# Reshaping a nanobody against the acetylase RimI

The target is the bacterial ribosomal protein S18 acetylase RimI: MKVTIESISTDQLDPLQALCIATFTETYGSQNTKSDLENYLETNFNSAQLKKELENPQSEYYFVKVDGAIAGYLKVNVGDAQTEIKEQNGLEIERIYVSRAYQGKKLGQALFEKAMERARFHKTAFLWLGVWDQNTNAIGFYERNGFKTFDTHVFQLGDDMQTDLMMKLELA

The starting nanobody, numbered sequentially along its chain: QVQLVETGGGLVQPGGSLRLSCTASGFTVSDYIMTWYRQAPGKQRELVAVILEDIPILNYTDSVRGRFTISRDNTKNMVYLQMNSLKPEDTAVYYCNVLVYDSWGQGTQVTVSS

A model of the two together, with the target as the first chain:
């Protein structure tokens, strides 16, 4: 089994788009109306929006691949591309996902290690993320990697209000 | 060997219906994210519909919402695109894709002509 992590280029927009839509739907689909979900997907995961993000040097997307098959992805942001925190010395993990067909192979850890590599490359002082407070598996993963909750944030998806834990990992 | 074959395209009048089929071999469609794309002449390929493992994701784009439906038949290892209320703007080559392998079929032509 060969695991690789590769930066995503604009010629890979189609698989990136489909993966973003599928993973968001898997996470939030049961909690929202079909109409609210579809509107969010079209607004946030259309081809033009994803192309703009791929062309922004402060946003980085990576596939994790197993024997050449796309198994998951990572999105990290620095500088003004960060979604919540304005501090220039932070790196945001905005999205980290491993498909169910490839779970149990430590690919989430491999993607997190890539985020750590990018945080050091950008000379940031910390990593941060928001995670839905009911996603206990993800919270456990981040705590095992040294993240600690420092705030909470209410996130609105359509008419529904979600609480995110804001988690941070300080770098030495 | 992963293989995808699209069928069911053809010429249809506006307001008509077609059902596109995608026959998969070398993998089990129920285990993977399956998609339909279309590409009209001179345009960029666009995502039409996605089906996630056990969670169907219906029409993605506003232009096909309420008219197209993605589904699958696991016993036949097939994915379908039911296309209703067809318009001239739906004229395109339609492609089936399995995301994990980034593997594509040859496409099937749909022509909607008034």
């Amino acid at each position: 089994m060969k695991v690789t992590i590769e930066s995503i280029s604009t010629d890979q927009l189609d698989p990136l788009q489909a993966l973003c839509i599928a993973t968001f739907t898997e996470t939030y689909g049961s909690q929202n109306t079909k109409s609210d979900l579809e509107n969010y997907l079209e607004t946030n995961f259309n081809s033009a929006q994803l192309k703009k993000e791929l062309e922004n040097p402060q946003s980085e997307y990576y596939f994790v691949k197993v024997d050449g098959a796309i198994a998951g992805y990572l999105k990290v942001n620095v500088g003004d591309a960060q979604t919540e925190i304005k501090e220039q010395n932070g790196l945001e993990i905005e999205r980290i996902y491993v498909s169910r067909a490839y779970q149990g192979k430590k690919l989430g850890q491999a993607l997190f290690e890539k985020a750590m590599e990018r945080a050091r490359f950008h000379k940031t002082a910390f990593l941060w993320l928001g995670v839905w407070d009911q996603n206990t598996n993800a919270i456990g993963f981040y705590e095992r990697n040294g993240f600690k909750t420092f705030d909470t944030h209410v996130f609105q998806l359509g008419d529904d209000m979600q609480t995110d834990l804001m988690m941070k990992l300080e770098l030495a | 060997q992963v293989q995808l074959v699209e069928t069911g395209g053809g010429l249809v009048q506006p307001g008509g219906s077609l059902r596109l089929s995608c026959t998969a071999s070398g993998f089990t469609v129920s285990d993977y994210i399956m998609t339909w794309y279309r590409q009209a002449p001179g345009k960029q390929r666009e995502l039409v519909a996605v089906i996630l493992e056990d969670i169907p994701i219906l029409n993605y784009t506003d232009s096909v919402r309420g008219r197209f439906t993605i589904s699958r038949d696991n016993t036949k290892n097939m994915v379908y695109l039911q296309m209703n209320s067809l318009k001239p703007e739906d004229t395109a080559v339609y492609y089936c894709n399995v995301l994990v392998y980034d593997s594509w079929g040859q496409g099937t032509q749909v022509t909607v002509s008034s």

Every structure and outcome here is a computed prediction, and none comes from an assay.

## CDR2 and CDR1 against the target's helices

The binder's N59, in CDR2, has no steady contact with the target. Could N59F weaken the interaction? Unlikely; predicted binding stays similar. The ring packs on the target's I21, L41 and E42, and the binder's D102 and W104 gain contacts while V100 loses one. None of this adds up to a gain, so the starting design remains the baseline.

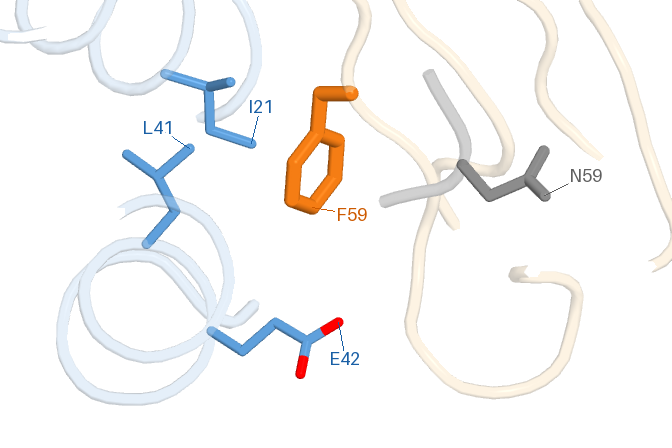
N59F beside the target's I21, L41 and E42, with the old side chain in gray, the new one in orange and target residues in blue. The close-ups each come from a single predicted structure, whose polar contacts are dashed; a bond that most other predictions lack is treated as absent in the text.

Also in CDR2, V50 grazes the target's I21, and L58 grazes its K34 and E38. Should we expect V50F with L58A to leave binding intact? No, the prediction is far worse, with no reliable pose. The ring may crowd the interface, or alanine may remove support from the loop; the pair doesn't tell us which.

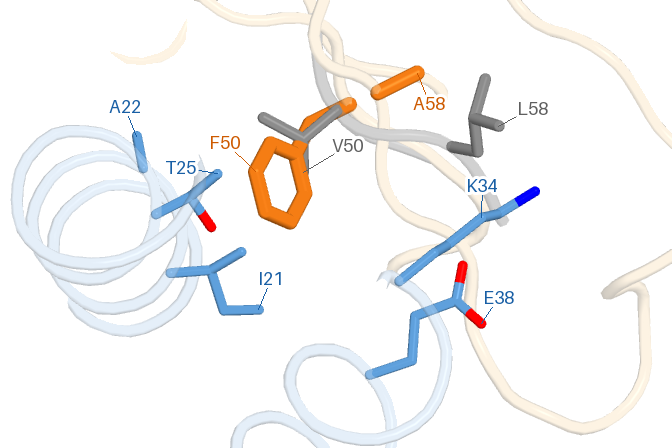
V50F and L58A laid onto the earlier pose, with the target's I21, A22, T25, K34 and E38.

In CDR1, T35 only brushes the target's A18. Does T35N tighten or loosen the modelled complex? Neither. Asparagine brushes A18 just as lightly, suggesting that little depends on this contact, and the baseline stays.

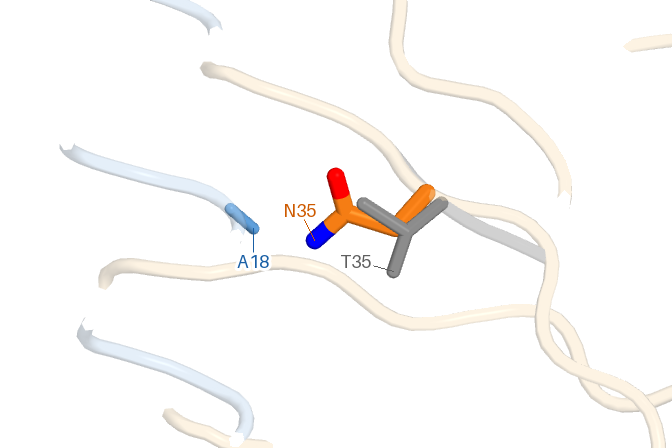
T35N beside the target's A18.

## CDR3 and the nearby helical face

D102, in CDR3, makes slight contact with the target's P15. Could D102R weaken the interaction? Yes, the model says it likely does. Arginine packs on P15, but the binder's L99 loses its packing on the target's I70, and V100 loses both its backbone hydrogen bond to I70 and its contact with the target's Y102. The long side chain seems to pull CDR3 out of position.

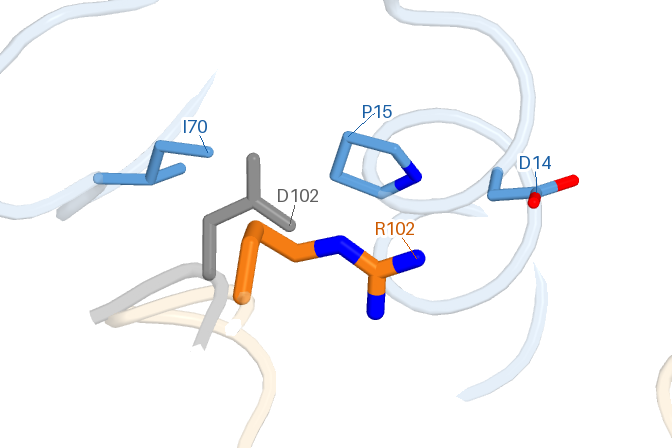
D102R with the target's D14, P15 and I70.

Back in CDR2, N59 still has no steady partner. Should we expect N59I to change binding? No, it is predicted to leave it intact. Isoleucine packs on the target's I21 and L41, much as phenylalanine does. Hydrophobic side chains apparently fit here without adding much, so N59 stays.

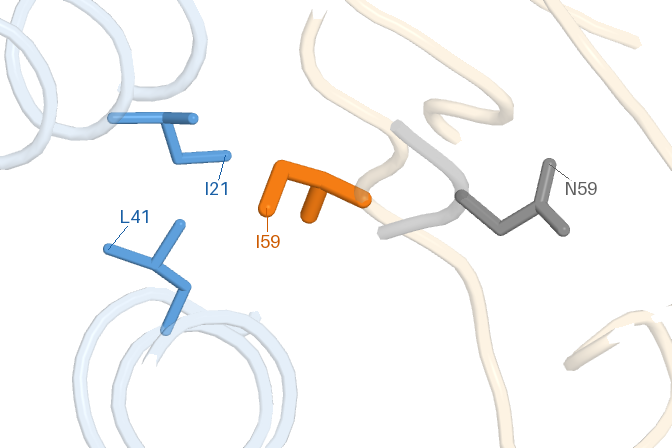
N59I with the target's I21 and L41.

CDR3's L99 nestles among the target's P15, A18, L19 and I70. In the model, does L99R tighten or loosen the complex? It loosens it drastically, and no dependable pose emerges. These four neighbors form a nonpolar patch, where a buried charge would probably give up its water and find no partner.

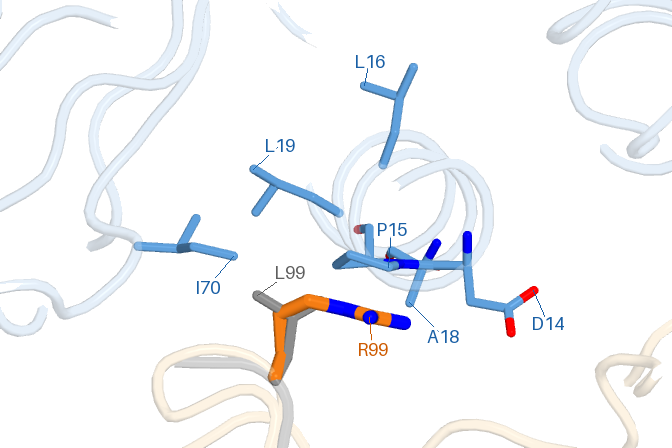
L99R laid onto the earlier pose, with the target's D14, P15, L16, A18, L19 and I70.

I33, in CDR1, rests on the target's A22. Could I33P weaken the interaction? Yes, predicted binding falls. Proline still reaches A22, and the binder's V50 gains packing on the target's I21, but L99 slips off the target's I70. Proline restricts the backbone and lacks an amide hydrogen, so it may distort the surface that positions CDR3.

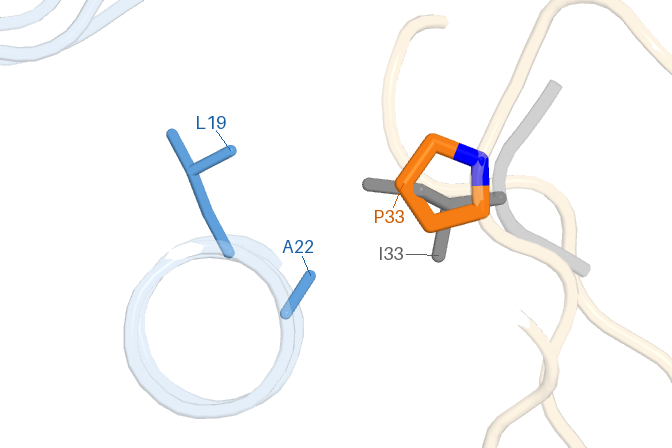
I33P with the target's L19 and A22.

## Along CDR2, with partners in the other loops

CDR2's I55 lies against the target's E26. Should we expect I55G to leave binding intact? No, the prediction changes for the better, and this becomes the baseline. Glycine has no steady contact, and the binder's L99 loses the target's I70, but L58 now packs on the target's T25, L37 and E38. Glycine allows turns that isoleucine resists, which may let the loop settle against the helices.

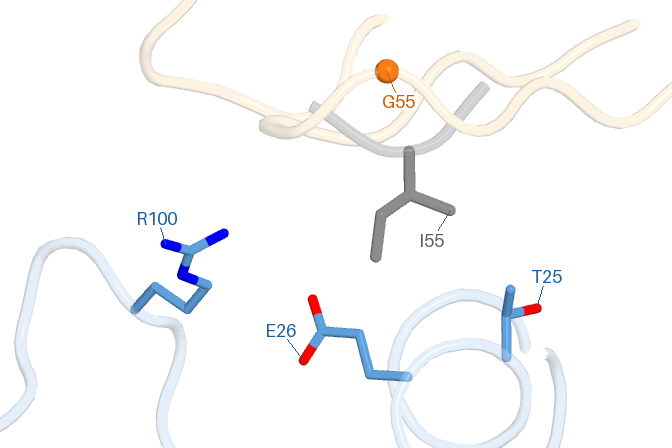
I55G with the target's T25, E26 and R100.

L58 now touches the target's T25, L37, E38 and L41, while CDR3's D102 packs on its P15. Does L58I with D102N tighten or loosen the modelled complex? It tightens it, and both swaps join the baseline. I58 packs on the target's I21 and T25, N102 keeps P15, and the binder's N59 loses a backbone hydrogen bond to the target's E38. Isoleucine's branching may suit this helix face, or removing a negative charge near the target's D14 may help; neither swap can claim the gain alone.

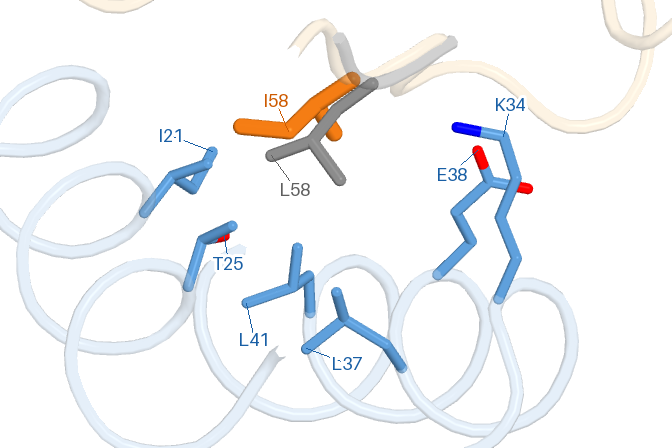
L58I with the target's I21, T25, K34, L37, E38 and L41.

N59 now skims the target's E38, and CDR3's Y101 packs on its A69. Could N59R with Y101L weaken the interaction? Yes, severely: the model finds no convincing pose. Arginine might seem a match for E38, but this position also faces the target's nonpolar I21 and L41. Losing the tyrosine's broad ring could equally be responsible.

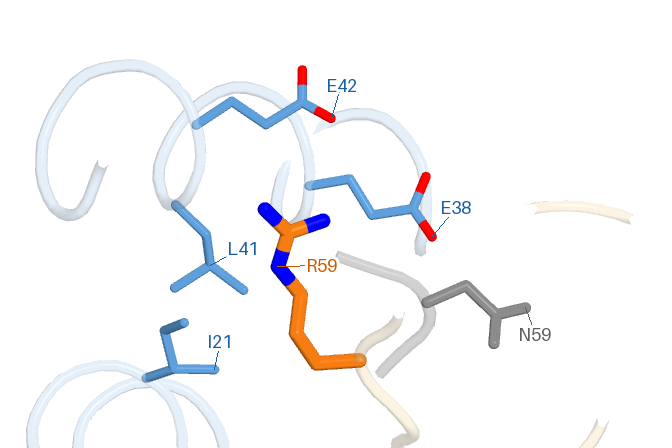
N59R with the target's I21, E38, L41 and E42.

CDR2's I57 makes a backbone hydrogen bond to the target's K34, and CDR3's V100 both packs on the target's I70 and bonds to its backbone. Should we expect I57Q with V100L to leave binding intact? No, it is predicted to be far worse. Q57 only grazes the target's K34 and E38. L100 keeps its backbone bond but packs on the target's S99 and Y102 instead, and the binder's W104 leaves the target's D14. A few new CDR2 contacts fail to compensate, perhaps because both loops are disturbed.

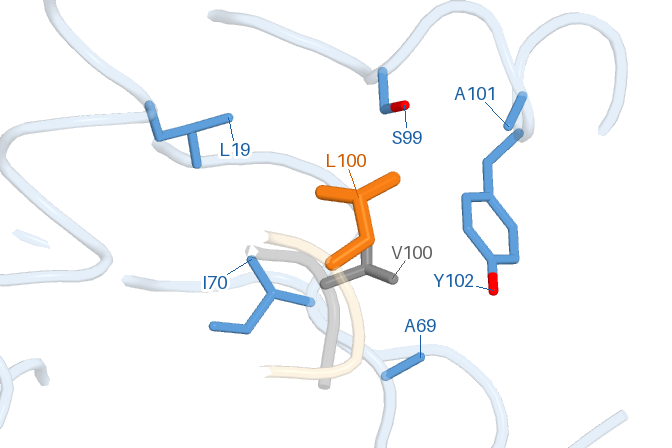
V100L with the target's L19, A69, I70, S99, A101 and Y102.

I58 sits on the target's I21 and T25, and N102 on its P15. In the model, does I58L with N102R tighten or loosen the complex? It loosens it greatly. L58 trades I21 for the target's L37 and L41. R102 forms a salt bridge with the target's D14, but the binder's R45 loses its own bridge to D14, and W104 loses contact there too. The two arginines may compete for one partner, though the swap at 58 could share the blame.

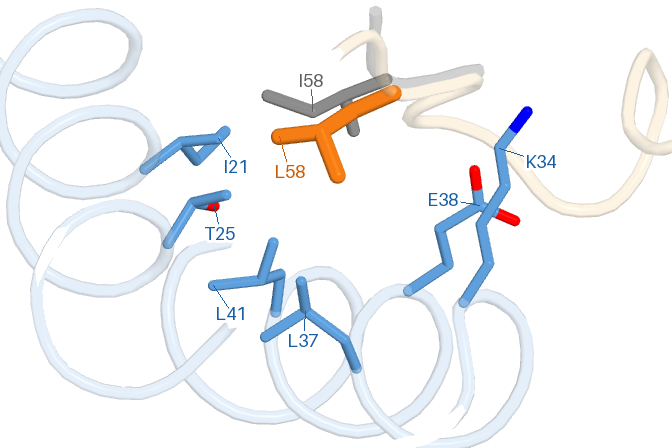
I58L with the target's I21, T25, K34, L37, E38 and L41.

CDR2's D54 forms a salt bridge with the target's R100, while I58 covers its I21 and T25. Could D54E with I58G weaken the interaction? Yes, the prediction worsens. E54 keeps the bridge, but G58 barely reaches the target's K34. The binder's N59 moves onto the target's I21, T25 and L41, while framework Y60 loses I21, L41 and E42. That exchange suggests the strand has slipped, at the cost of useful aromatic packing.

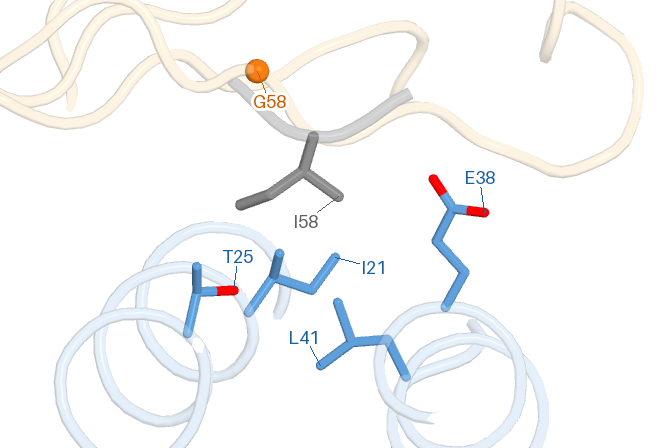
I58G with the target's I21, T25, E38 and L41.

CDR1's T35 is in light contact with the target's A18, and I58 still packs on its I21 and T25. Should we expect T35I with I58D to change binding? No, predicted binding is about the same, and the baseline holds. D58 merely brushes the target's K34 and E38. However, I35 packs on A18, the binder's L47 gains A18 and I21, and its I57 gains T25. These contacts may make up for the lost isoleucine.

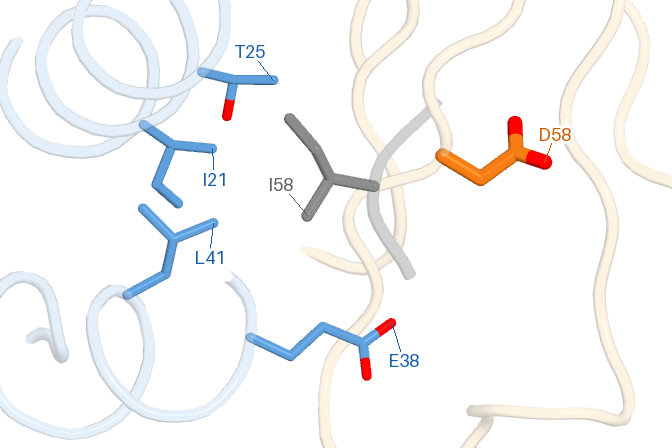
I58D with the target's I21, T25, E38 and L41.

In CDR2, L52 packs on the target's A22 and T25, and N59 skims its E38. Does L52F with N59H tighten or loosen the modelled complex? It loosens it sharply. F52 keeps both partners, and H59 packs on the target's I21 and L41 and hydrogen bonds to E38. Meanwhile the binder's I58 loses I21, and Y60 loses I21 and L41. Histidine may displace better placed neighbors, although the added bulk at 52 could also matter.

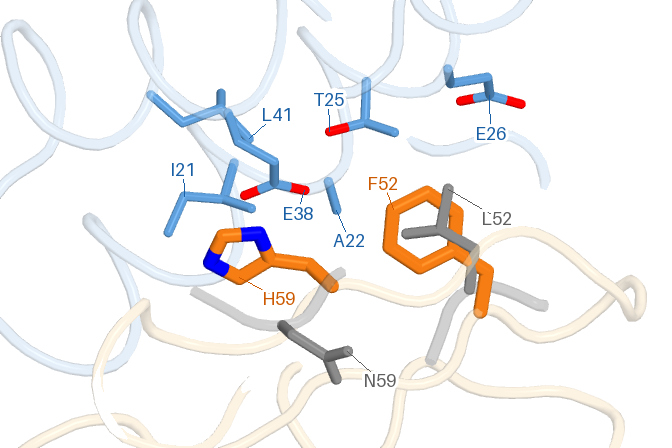
L52F and N59H with the target's I21, A22, T25, E26, E38 and L41.

## The CDR3 backbone and the tip of CDR2

The binder's V100 holds the target's I70 through packing and a backbone hydrogen bond. Could V100L alone weaken the interaction? Yes, it is predicted to. The bond survives, but leucine packs on the target's Y102 instead of I70, and the binder's W104 again leaves the target's D14, despite added contacts from L52 and L99. Leucine may be too long for this spot. The drop is smaller than with I57Q included, suggesting that swap has its own cost.

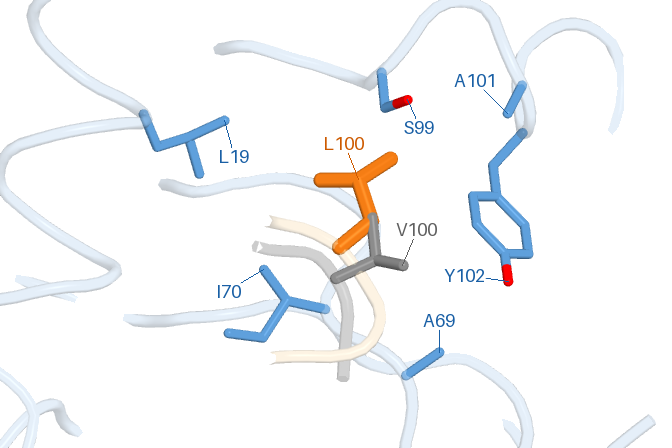
V100L with the target's L19, A69, I70, S99, A101 and Y102.

CDR2's E53 has no steady target contact, while V100 packs on and bonds to the target's I70. Should we expect E53V with V100A to leave binding intact? No, the prediction improves, and both enter the baseline. V53 just touches the target's A101, and the binder's A100 keeps only the backbone bond. The contacts don't explain the gain. Less bulk at 100 might ease the backbone pairing, or removing E53 might relieve repulsion from the target's E26.

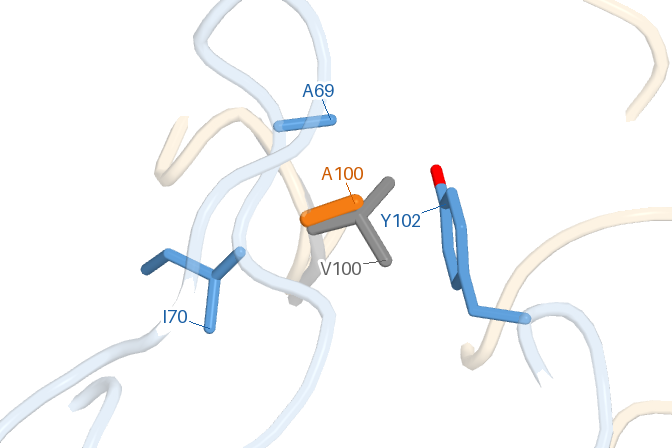
V100A with the target's A69, I70 and Y102.

L52 rests on the target's A22 and T25, and D54 pairs with its R100. In the model, does L52R with D54N tighten or loosen the complex? It loosens it dramatically. Neither new residue finds a steady contact, and the binder shifts to a different pose. Losing a hydrophobic contact and a salt bridge together probably leaves CDR2 unanchored.

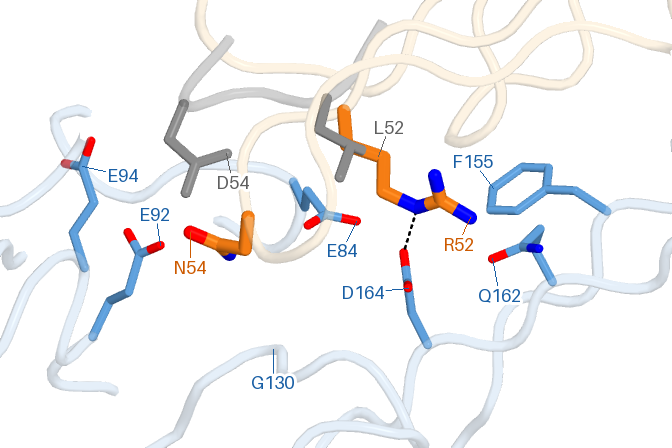
L52R and D54N, with the old binder laid onto the new pose, near the target's E84, E92, E94, G130, F155, Q162 and D164.

## What RimI asks of a binder

The best design carries E53V, I55G, L58I, V100A and D102N. It is predicted to bind far better than the start, with a confidently modelled interface.

Its sequence: QVQLVETGGGLVQPGGSLRLSCTASGFTVSDYIMTWYRQAPGKQRELVAVILVDGPIINYTDSVRGRFTISRDNTKNMVYLQMNSLKPEDTAVYYCNVLAYNSWGQGTQVTVSS

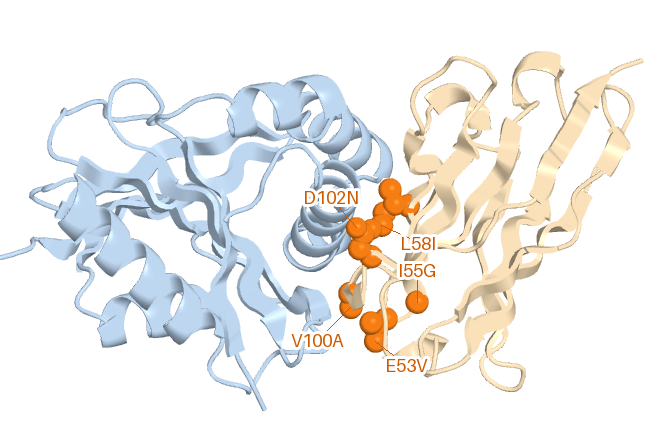
The final complex, with the target in pale blue, the binder in pale orange and side chains that differ from the start as orange spheres.

The predictions favor nonpolar cover along the target's helices. The binder's L99 sits on A18, L19 and I70, its I33 and L52 on A22, its I58 on I21 and T25, and its Y60 on I21, L41 and E42. Polar contacts surround these: the binder's Y37 and R45 meet the target's D14, D54 meets R100, R65 meets E38 and E42, and Y60 bonds to the backbone of F45 and N46.

They also favor glycine at binder position 55, the only improvement traced to a single swap. Position 100 does best with a small side chain that preserves the backbone bond to the target's I70, alongside Y101 on the target's A69 and a modest, neutral residue at 102.

In the binder, the predictions argue against arginine at 99 or 102, proline at 33 and leucine at 100, and, less certainly because they come in pairs, against arginine or a ring at 52. Extra packing from position 59 brings no predicted gain, and a new contact deserves suspicion when it costs R45 or Y60 their partners.